Swapping side chains on a minibinder for a Bacillus target

The target is a TonB-dependent receptor plug domain-containing protein from Bacillus, or possibly one domain of it.

Target sequence: MIESLILVEGQNISTEALRSMSLGNAKQLVIGVTTSAKGVILQVNATSSSYLGSALLEISQVPGVTNVLTLKLENTQ

Starting binder: SPLHLVATVRGRVFRATSAEEMRRKVADFLREQGSSPETLRLAARKVDVLAEVVRILGEPLRVEIELPQ

Structure prediction before any mutation:
């Protein structure tokens, strides 16, 4: 399982669209919105880097998205 | 109360109690390695994302910050 934190940046991004979209073999959870309200933070979990890459591509195509930043969660804690 | 931030950058573990402290530590390391201004900016943005998530969740997280070479 690869667990990632994703910042989805842009303008007029629908959090409901991000929450409800189907990402195939990946699963997303909306964590919250940034203080500036110009970004949405997701956790995206996938069983492979290939599935994660496909999910990120689909997220990047959501209307209003201009940038996607990724952090990998580590399994220590 | 302070944040508890833990990030791995190019195999080195950094710990900090604020976004500013983490940005400074990571930036110093990356400058020592001769990293580009773009890489420094990307790292700072990813530190800010980590700090925001830790604040929202109210629990410590440990992440790897991947950066271009």
């Amino acid at each position: 399982m690869i667990e990632s934190l994703i910042l989805v940046e842009g303008q007029n991004i629908s959090t409901e669209a991000l929450r409800s979209m189907s990402l195939g073999n990946a699963k997303q959870l909306v964590i919250g919105v940034t203080t500036s309200a110009k970004g949405v933070i997701l956790q995206v979990n996938a069983t492979s880097s290939s599935y994660l890459g496909s999910a990120l591509l689909e997220i990047s195509q959501v209307p209003g998205v201009t940038n996607v930043l990724t952090l990998k969660l580590e399994n220590t804690q | 109360s302070p944040l508890h931030l833990v990030a791995t950058v190019r195999g080195r573990v950094f710990r900090a109690t604020s976004a500013e402290e983490m940005r400074r530590k990571v930036a110093d390391f990356l400058r020592e390695q001769g990293s580009s201004p773009e890489t420094l900016r990307l790292a700072a943005r990813k530190v800010d994302v980590l700090a925001e998530v830790v604040r929202i969740l109210g629990e410590p997280l440990r992440v790897e910050i991947e950066l271009p070479q």

All structures and binding outcomes here are computer predictions, not measurements.

Step 1 makes two swaps in the binder's second helix, R45->M and I56->Q. R45 forms a salt bridge with target E9 and rests against target L69, while I56 only grazes target I31, V33 and I41. What's the likely effect of the pair?

Prediction: Likely a loss in binding. M45 still meets target L69 but has no charge to offer E9. Q56 gains a hydrogen bond to the backbone of target V33, and binder E52 loses one to the backbone of target T35. The missing salt bridge is a plausible cause, though this step cannot separate the swaps. Both are dropped.

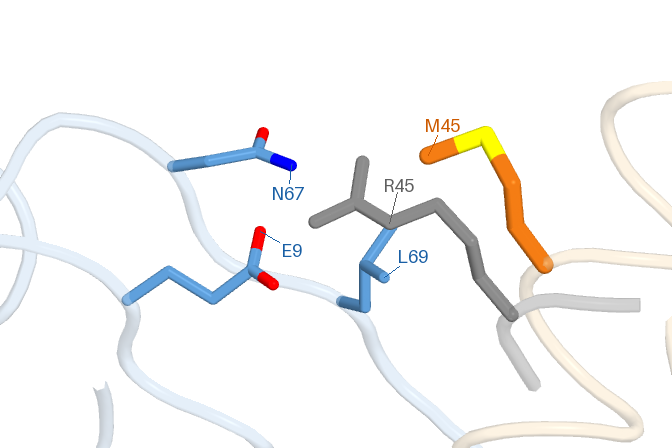
R45->M, with the old side chain in gray, the new one in orange, and target E9, N67 and L69 in blue. The close-ups each come from a single predicted structure, whose polar contacts are dashed; the text counts only contacts that most of the models share.

Step 2 tries V6->H in the binder's first strand, where the valine has no steady contact with the target. Is binding preserved?

Prediction: Yes, essentially preserved in the model. H6 just reaches target E74, which loses its salt bridge with binder R62 and its packing with binder E64. Those contacts seem to count for little. The starting binder remains the best design so far.

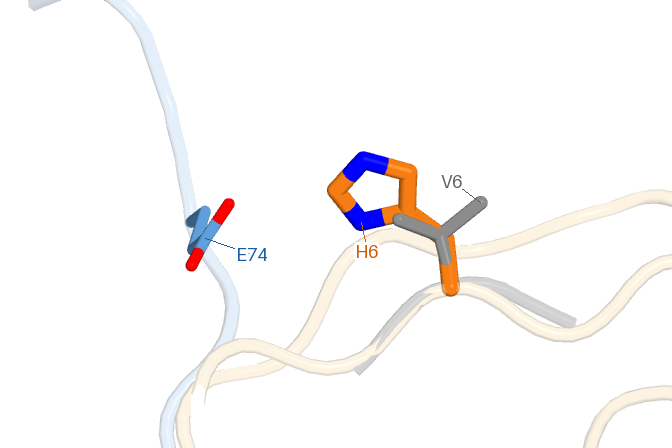
V6->H, shown with target E74.

For step 3, consider V63->W in the binder's third strand, where the valine sits against target L71. Does it raise, lower or preserve binding?

Prediction: It lowers computed binding sharply. The binder adopts a different pose, with W63 lying against target G32, V33, T34 and I41. The large ring probably cannot fit where valine did, and its new contacts do not make up for the original arrangement. V63 stays.

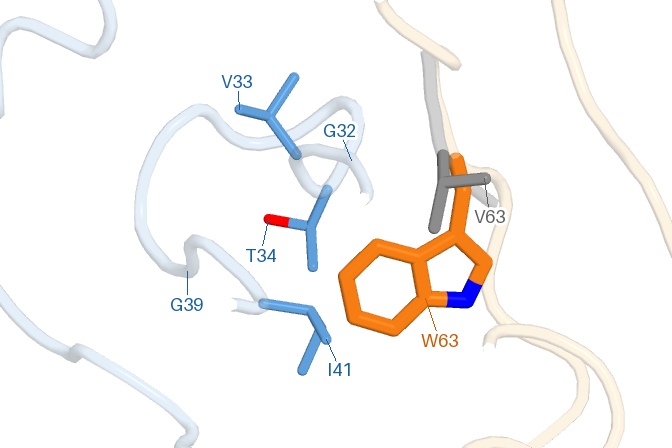
V63->W with target G32, V33, T34 and I41, the old binder overlaid on the new pose.

Step 4 combines R62->K and V63->S. Binder R62, in the loop before the third strand, meets target E74 through packing, a salt bridge and a backbone hydrogen bond, while V63 touches target L71. Is there any binding penalty?

Prediction: Yes, a penalty is expected. K62 keeps only the backbone bond. S63 still touches target L71 and adds a hydrogen bond to the backbone of target K72. Binder L50 replaces V49 against target L71, and binder E52 slips off target T34. A polar serine may be a poor partner for leucine, but either swap could be responsible, and neither is kept.

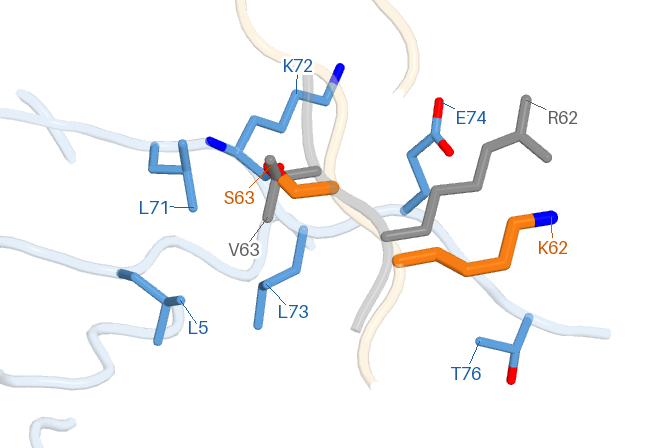
R62->K and V63->S, with target L71, K72, L73 and E74 among the residues shown.

Step 5 pairs E52->H with R62->K. In the second helix, E52 lies against target T34 and I41 and hydrogen bonds to both the backbone and side chain of target T35. R62 engages target E74 as before. Is this an improvement over the best design so far?

Prediction: No, modelled binding falls a long way. No reliable pose emerges, so there are no new contacts to inspect. Histidine would struggle to copy a carboxylate's hydrogen bonds with the target loop, but the lysine may share the blame. Both swaps are discarded.

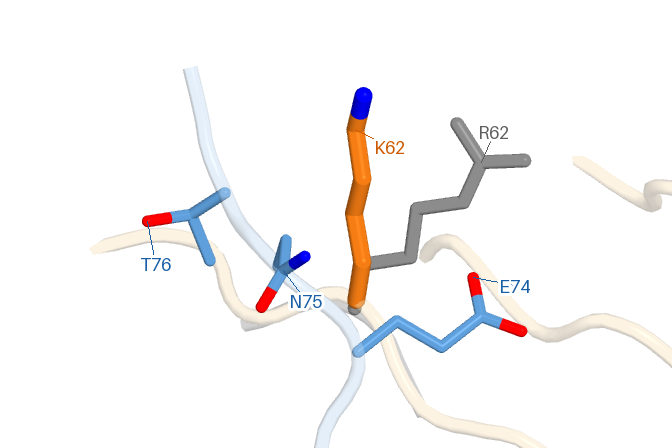
R62->K, shown with target E74, N75 and T76.

Step 6 is I65->L, at a third-strand position that touches target L71. Is the variant better, worse or a tie?

Prediction: A tie. Leucine makes the same contact, suggesting that either of these similarly sized hydrophobic side chains will serve. The binder keeps I65.

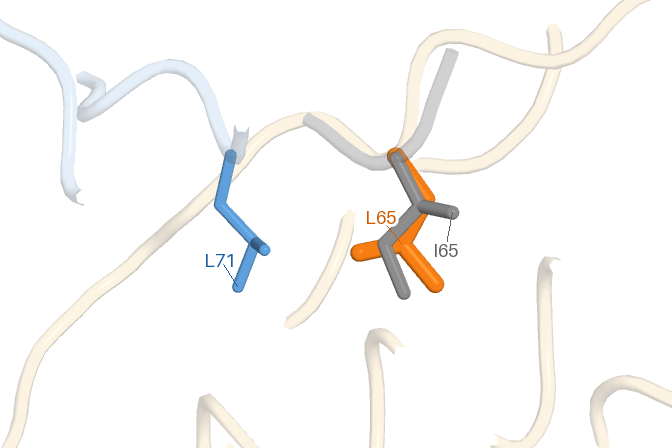
I65->L, shown with target L71.

Step 7 brings back V6->H together with L57->K. Binder V6 has no steady partner, and L57, in the second helix, leans on target I31. What's the likely effect?

Prediction: Likely a gain in binding. H6 brushes target E74, K57 only skims target I31, and binder R62 again loses its salt bridge. Since V6->H alone made no real difference, L57->K is the likelier source of the gain, perhaps in concert with it. The contacts do not explain why. Both swaps enter the best design so far.

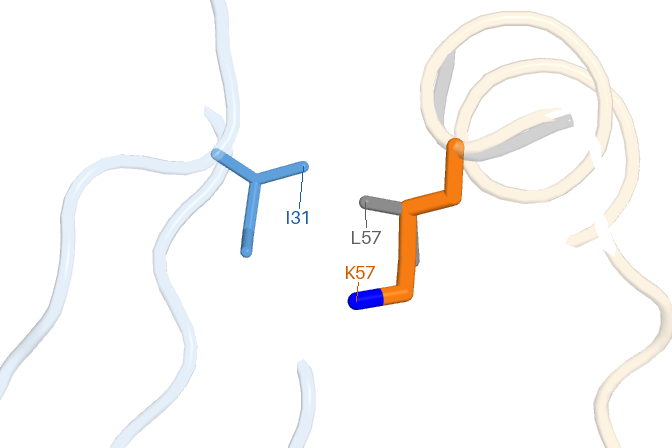
L57->K, shown with target I31.

Step 8 tries E64->M and E66->D. In the third strand, E64 shares a backbone hydrogen bond with target K72, while E66, in the following loop, makes no lasting target contact. Is binding preserved?

Prediction: Yes, computed binding is about the same. M64 keeps the backbone bond and lies along target K72 and E74, D66 stays unengaged, and binder K46 picks up a contact with target L69. Pairing between backbones can survive a change of side chain, which may explain the tolerance. Neither swap is adopted.

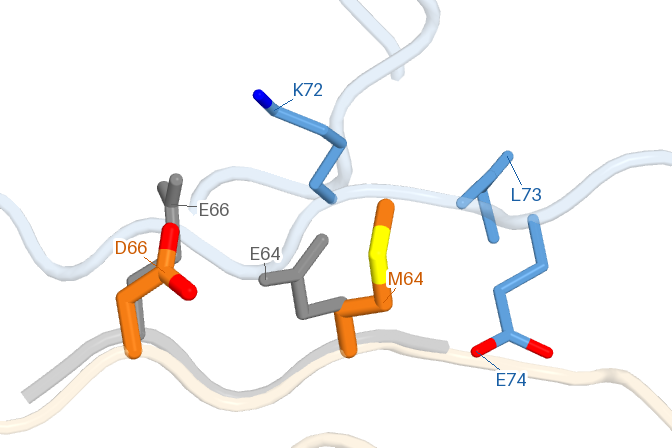
E64->M and E66->D, shown with target K72, L73 and E74.

For step 9, consider E64->R, which reverses the charge on the residue paired with the backbone of target K72. Does it raise, lower or preserve binding?

Prediction: It preserves modelled binding. R64 holds the backbone bond and contacts target K72 and E74, although its positive charge sits close to that of K72. With oppositely charged target residues so near each other, perhaps neither charge has an advantage here. E64 stays.

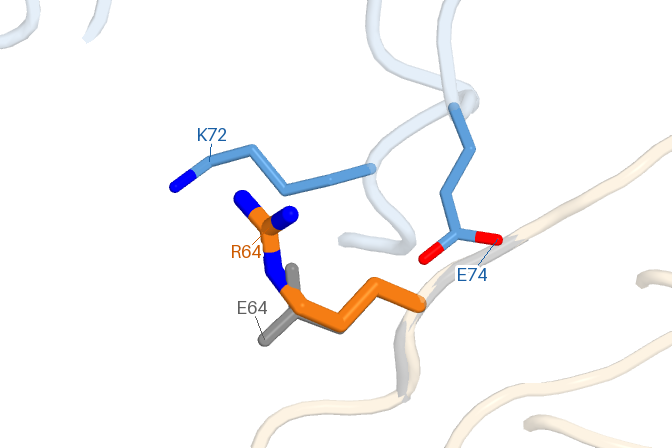
E64->R, shown with target K72 and E74.

Step 10 returns to the second helix with I56->Y. In the best design so far, I56 rests on target I31. Is there any binding penalty?

Prediction: Yes, the model gives a penalty. Y56 still touches target I31 and adds a hydrogen bond to its backbone, while binder I65 gains contact with target L71. These contacts do not account for the loss, a reminder that an added hydrogen bond need not help. The swap is dropped.

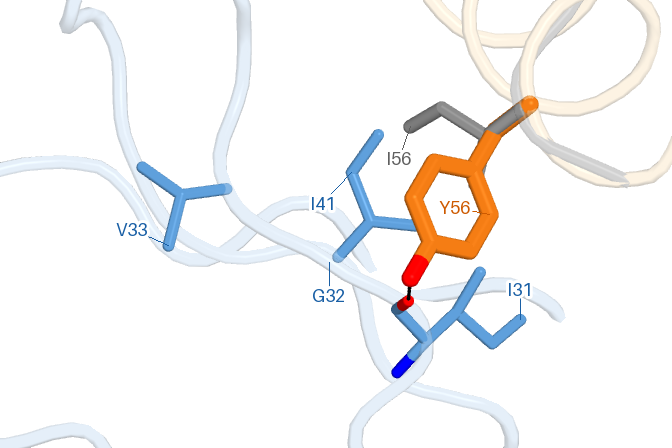
I56->Y, shown with target I31, G32, V33 and I41.

Step 11 uses E66->Q to remove the charge from a binder loop residue with no steady target contact. Is this an improvement over the best design so far?

Prediction: No, it's on par. Q66 makes only glancing contact with target K72. Together with the earlier aspartate variant, this suggests a position too peripheral to matter much. E66 is retained.

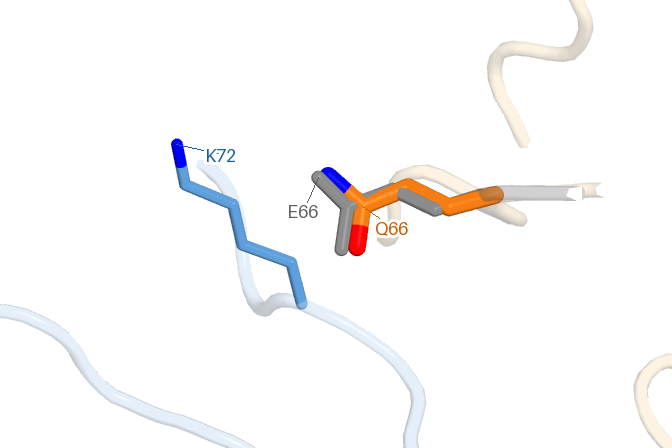
E66->Q, shown with target K72.

Step 12 is R45->K, replacing the arginine that pairs with target E9 and touches target L69. Better, worse or tie?

Prediction: A tie. K45 reproduces both the salt bridge and the packing. A long side chain with a positive tip appears to be enough, whichever residue supplies it. R45 remains.

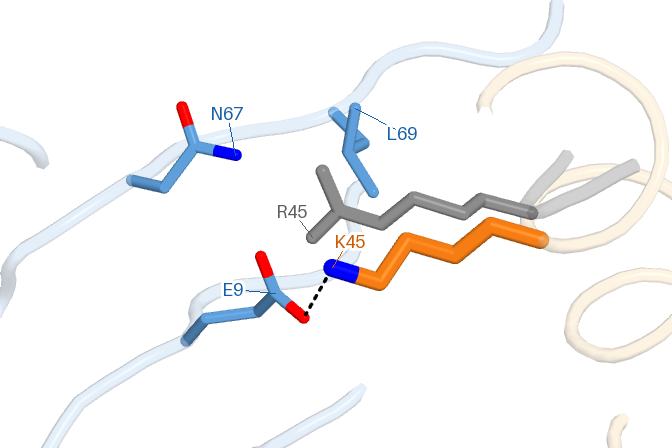
R45->K, shown with target E9, N67 and L69.

Step 13 makes the swap K57->W, where the binder's lysine only just reaches target I31. What's the likely effect?

Prediction: Likely a loss in binding. W57 settles against target I31, much as the original leucine did. Both hydrophobic residues appear in designs that trail the lysine version, so this position may prefer a flexible, polar side chain, although the contacts alone do not show why. K57 stays.

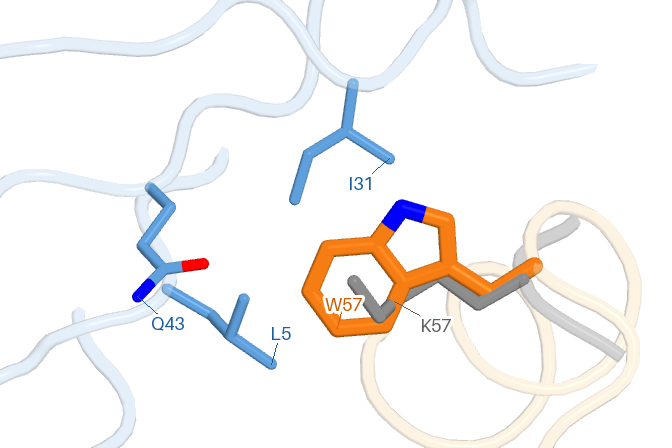
K57->W, shown with target L5, I31 and Q43.

Step 14 tries V53->T in the second helix, exchanging a methyl group for a hydroxyl on a residue that contacts target L5 and I41. Is binding preserved?

Prediction: Preserved and improved, according to the model. T53 keeps the contact with target L5 but loses the one with I41. Around it, binder E52 gains a hydrogen bond to target T35, I56 meets target G32, and K57 closes in on target I31. Threonine has nearly the shape of valine, and the small difference may let the helix seat its other side chains better. T53 joins the best design so far.

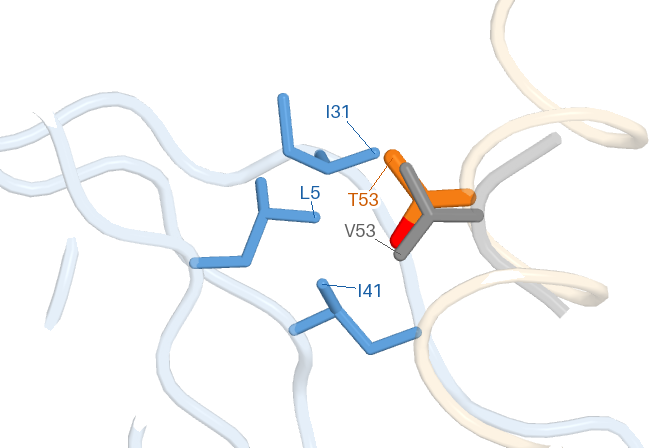
V53->T, shown with target L5, I31 and I41.

For step 15, consider R45->M on its own. The arginine still bridges to target E9 and lies against target L69. Does the swap raise, lower or preserve binding?

Prediction: It lowers predicted binding. The pose shifts and M45 ends up on target L29, while binder E52 and I56 lose their packing with target T35 and G32, respectively. Since lysine is tolerated here and methionine is not, the positive charge probably anchors this part of the helix. R45 is kept.

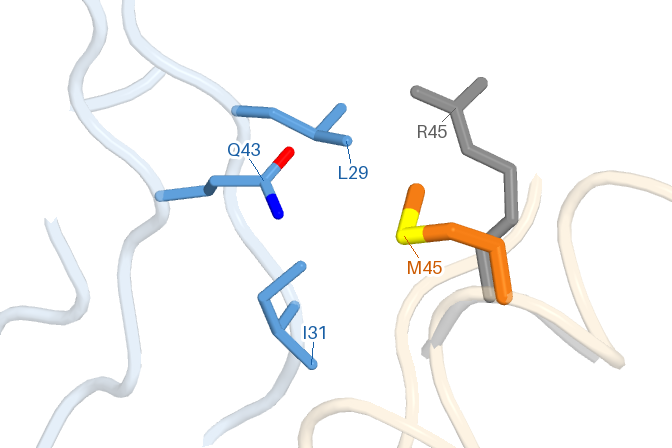
R45->M with target L29, I31 and Q43, the old binder overlaid on the new pose.

Step 16 is V49->F, at a second-helix position where valine touches target L7 and L71. Is there any binding penalty?

Prediction: None; a bonus is expected. F49 keeps those contacts and spreads onto target L5, I6, I41, L69 and T70. Some packing is lost elsewhere, between binder E52 and target T35, I56 and target G32, and R62 and target E74. The ring likely covers a hydrophobic patch on the target's strands that valine was too small to fill, outweighing those losses. F49 is carried forward.

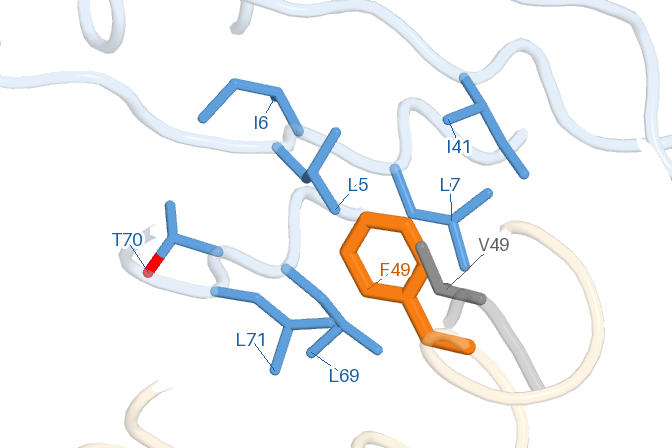
V49->F, shown with target L5, I6, L7, I41, L69, T70 and L71.

Step 17 trims the third strand with E64->A. The glutamate makes its backbone bond with target K72, and its negative charge lies near that of target E74. Is this an improvement over the best design so far?

Prediction: No, it's on par. A64 keeps the backbone bond and touches target E74 without the repulsion. Glutamate, methionine, arginine and alanine have all proved acceptable, so this position probably contributes mainly through its backbone. The swap is not adopted.

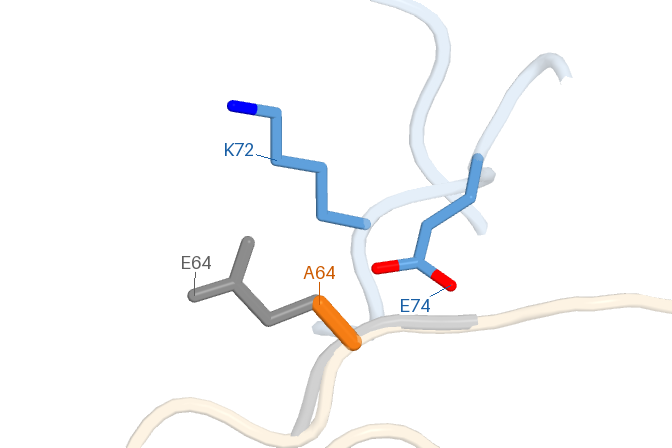
E64->A, shown with target K72 and E74.

The best design overall carries V6->H, V49->F, V53->T and L57->K. It is predicted to bind far better than the starting binder, with a confidently modelled interface.

Final binder: SPLHLHATVRGRVFRATSAEEMRRKVADFLREQGSSPETLRLAARKVDFLAETVRIKGEPLRVEIELPQ

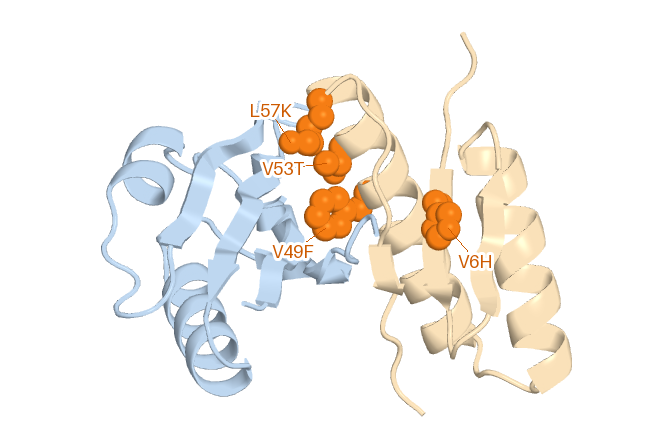
The final complex, with the target in pale blue, the binder in pale orange, and side chains that differ from the start as orange spheres.

The predictions favor a binder that lays a helix across the target's hydrophobic strands and secures it with polar contacts. On that helix, phenylalanine suits position 49, facing the patch around target L5, L7, I41 and L71. Position 45 calls for arginine or lysine to pair with target E9. Threonine does better than valine at 53, and lysine is the preferred residue among those tried at 57. Glutamate at 52, bonded to target T35, looks worth keeping, though it was only changed alongside another swap.

Next to the helix, the predictions favor backbone pairing of binder positions 62 and 64 with target E74 and K72, and a compact hydrophobic residue at 63 against target L71. Binder positions 64 to 66 tolerate the swaps tried. Binder T8, K46 and L61 also contact this stretch of the target, but their importance is untested. The changes to avoid are removing the positive charge at binder position 45 and placing large aromatic rings at 56, 57 or 63. Of the places where extra bulk was tried, it clearly helps predicted binding only at 49, where the target appears to have room for it.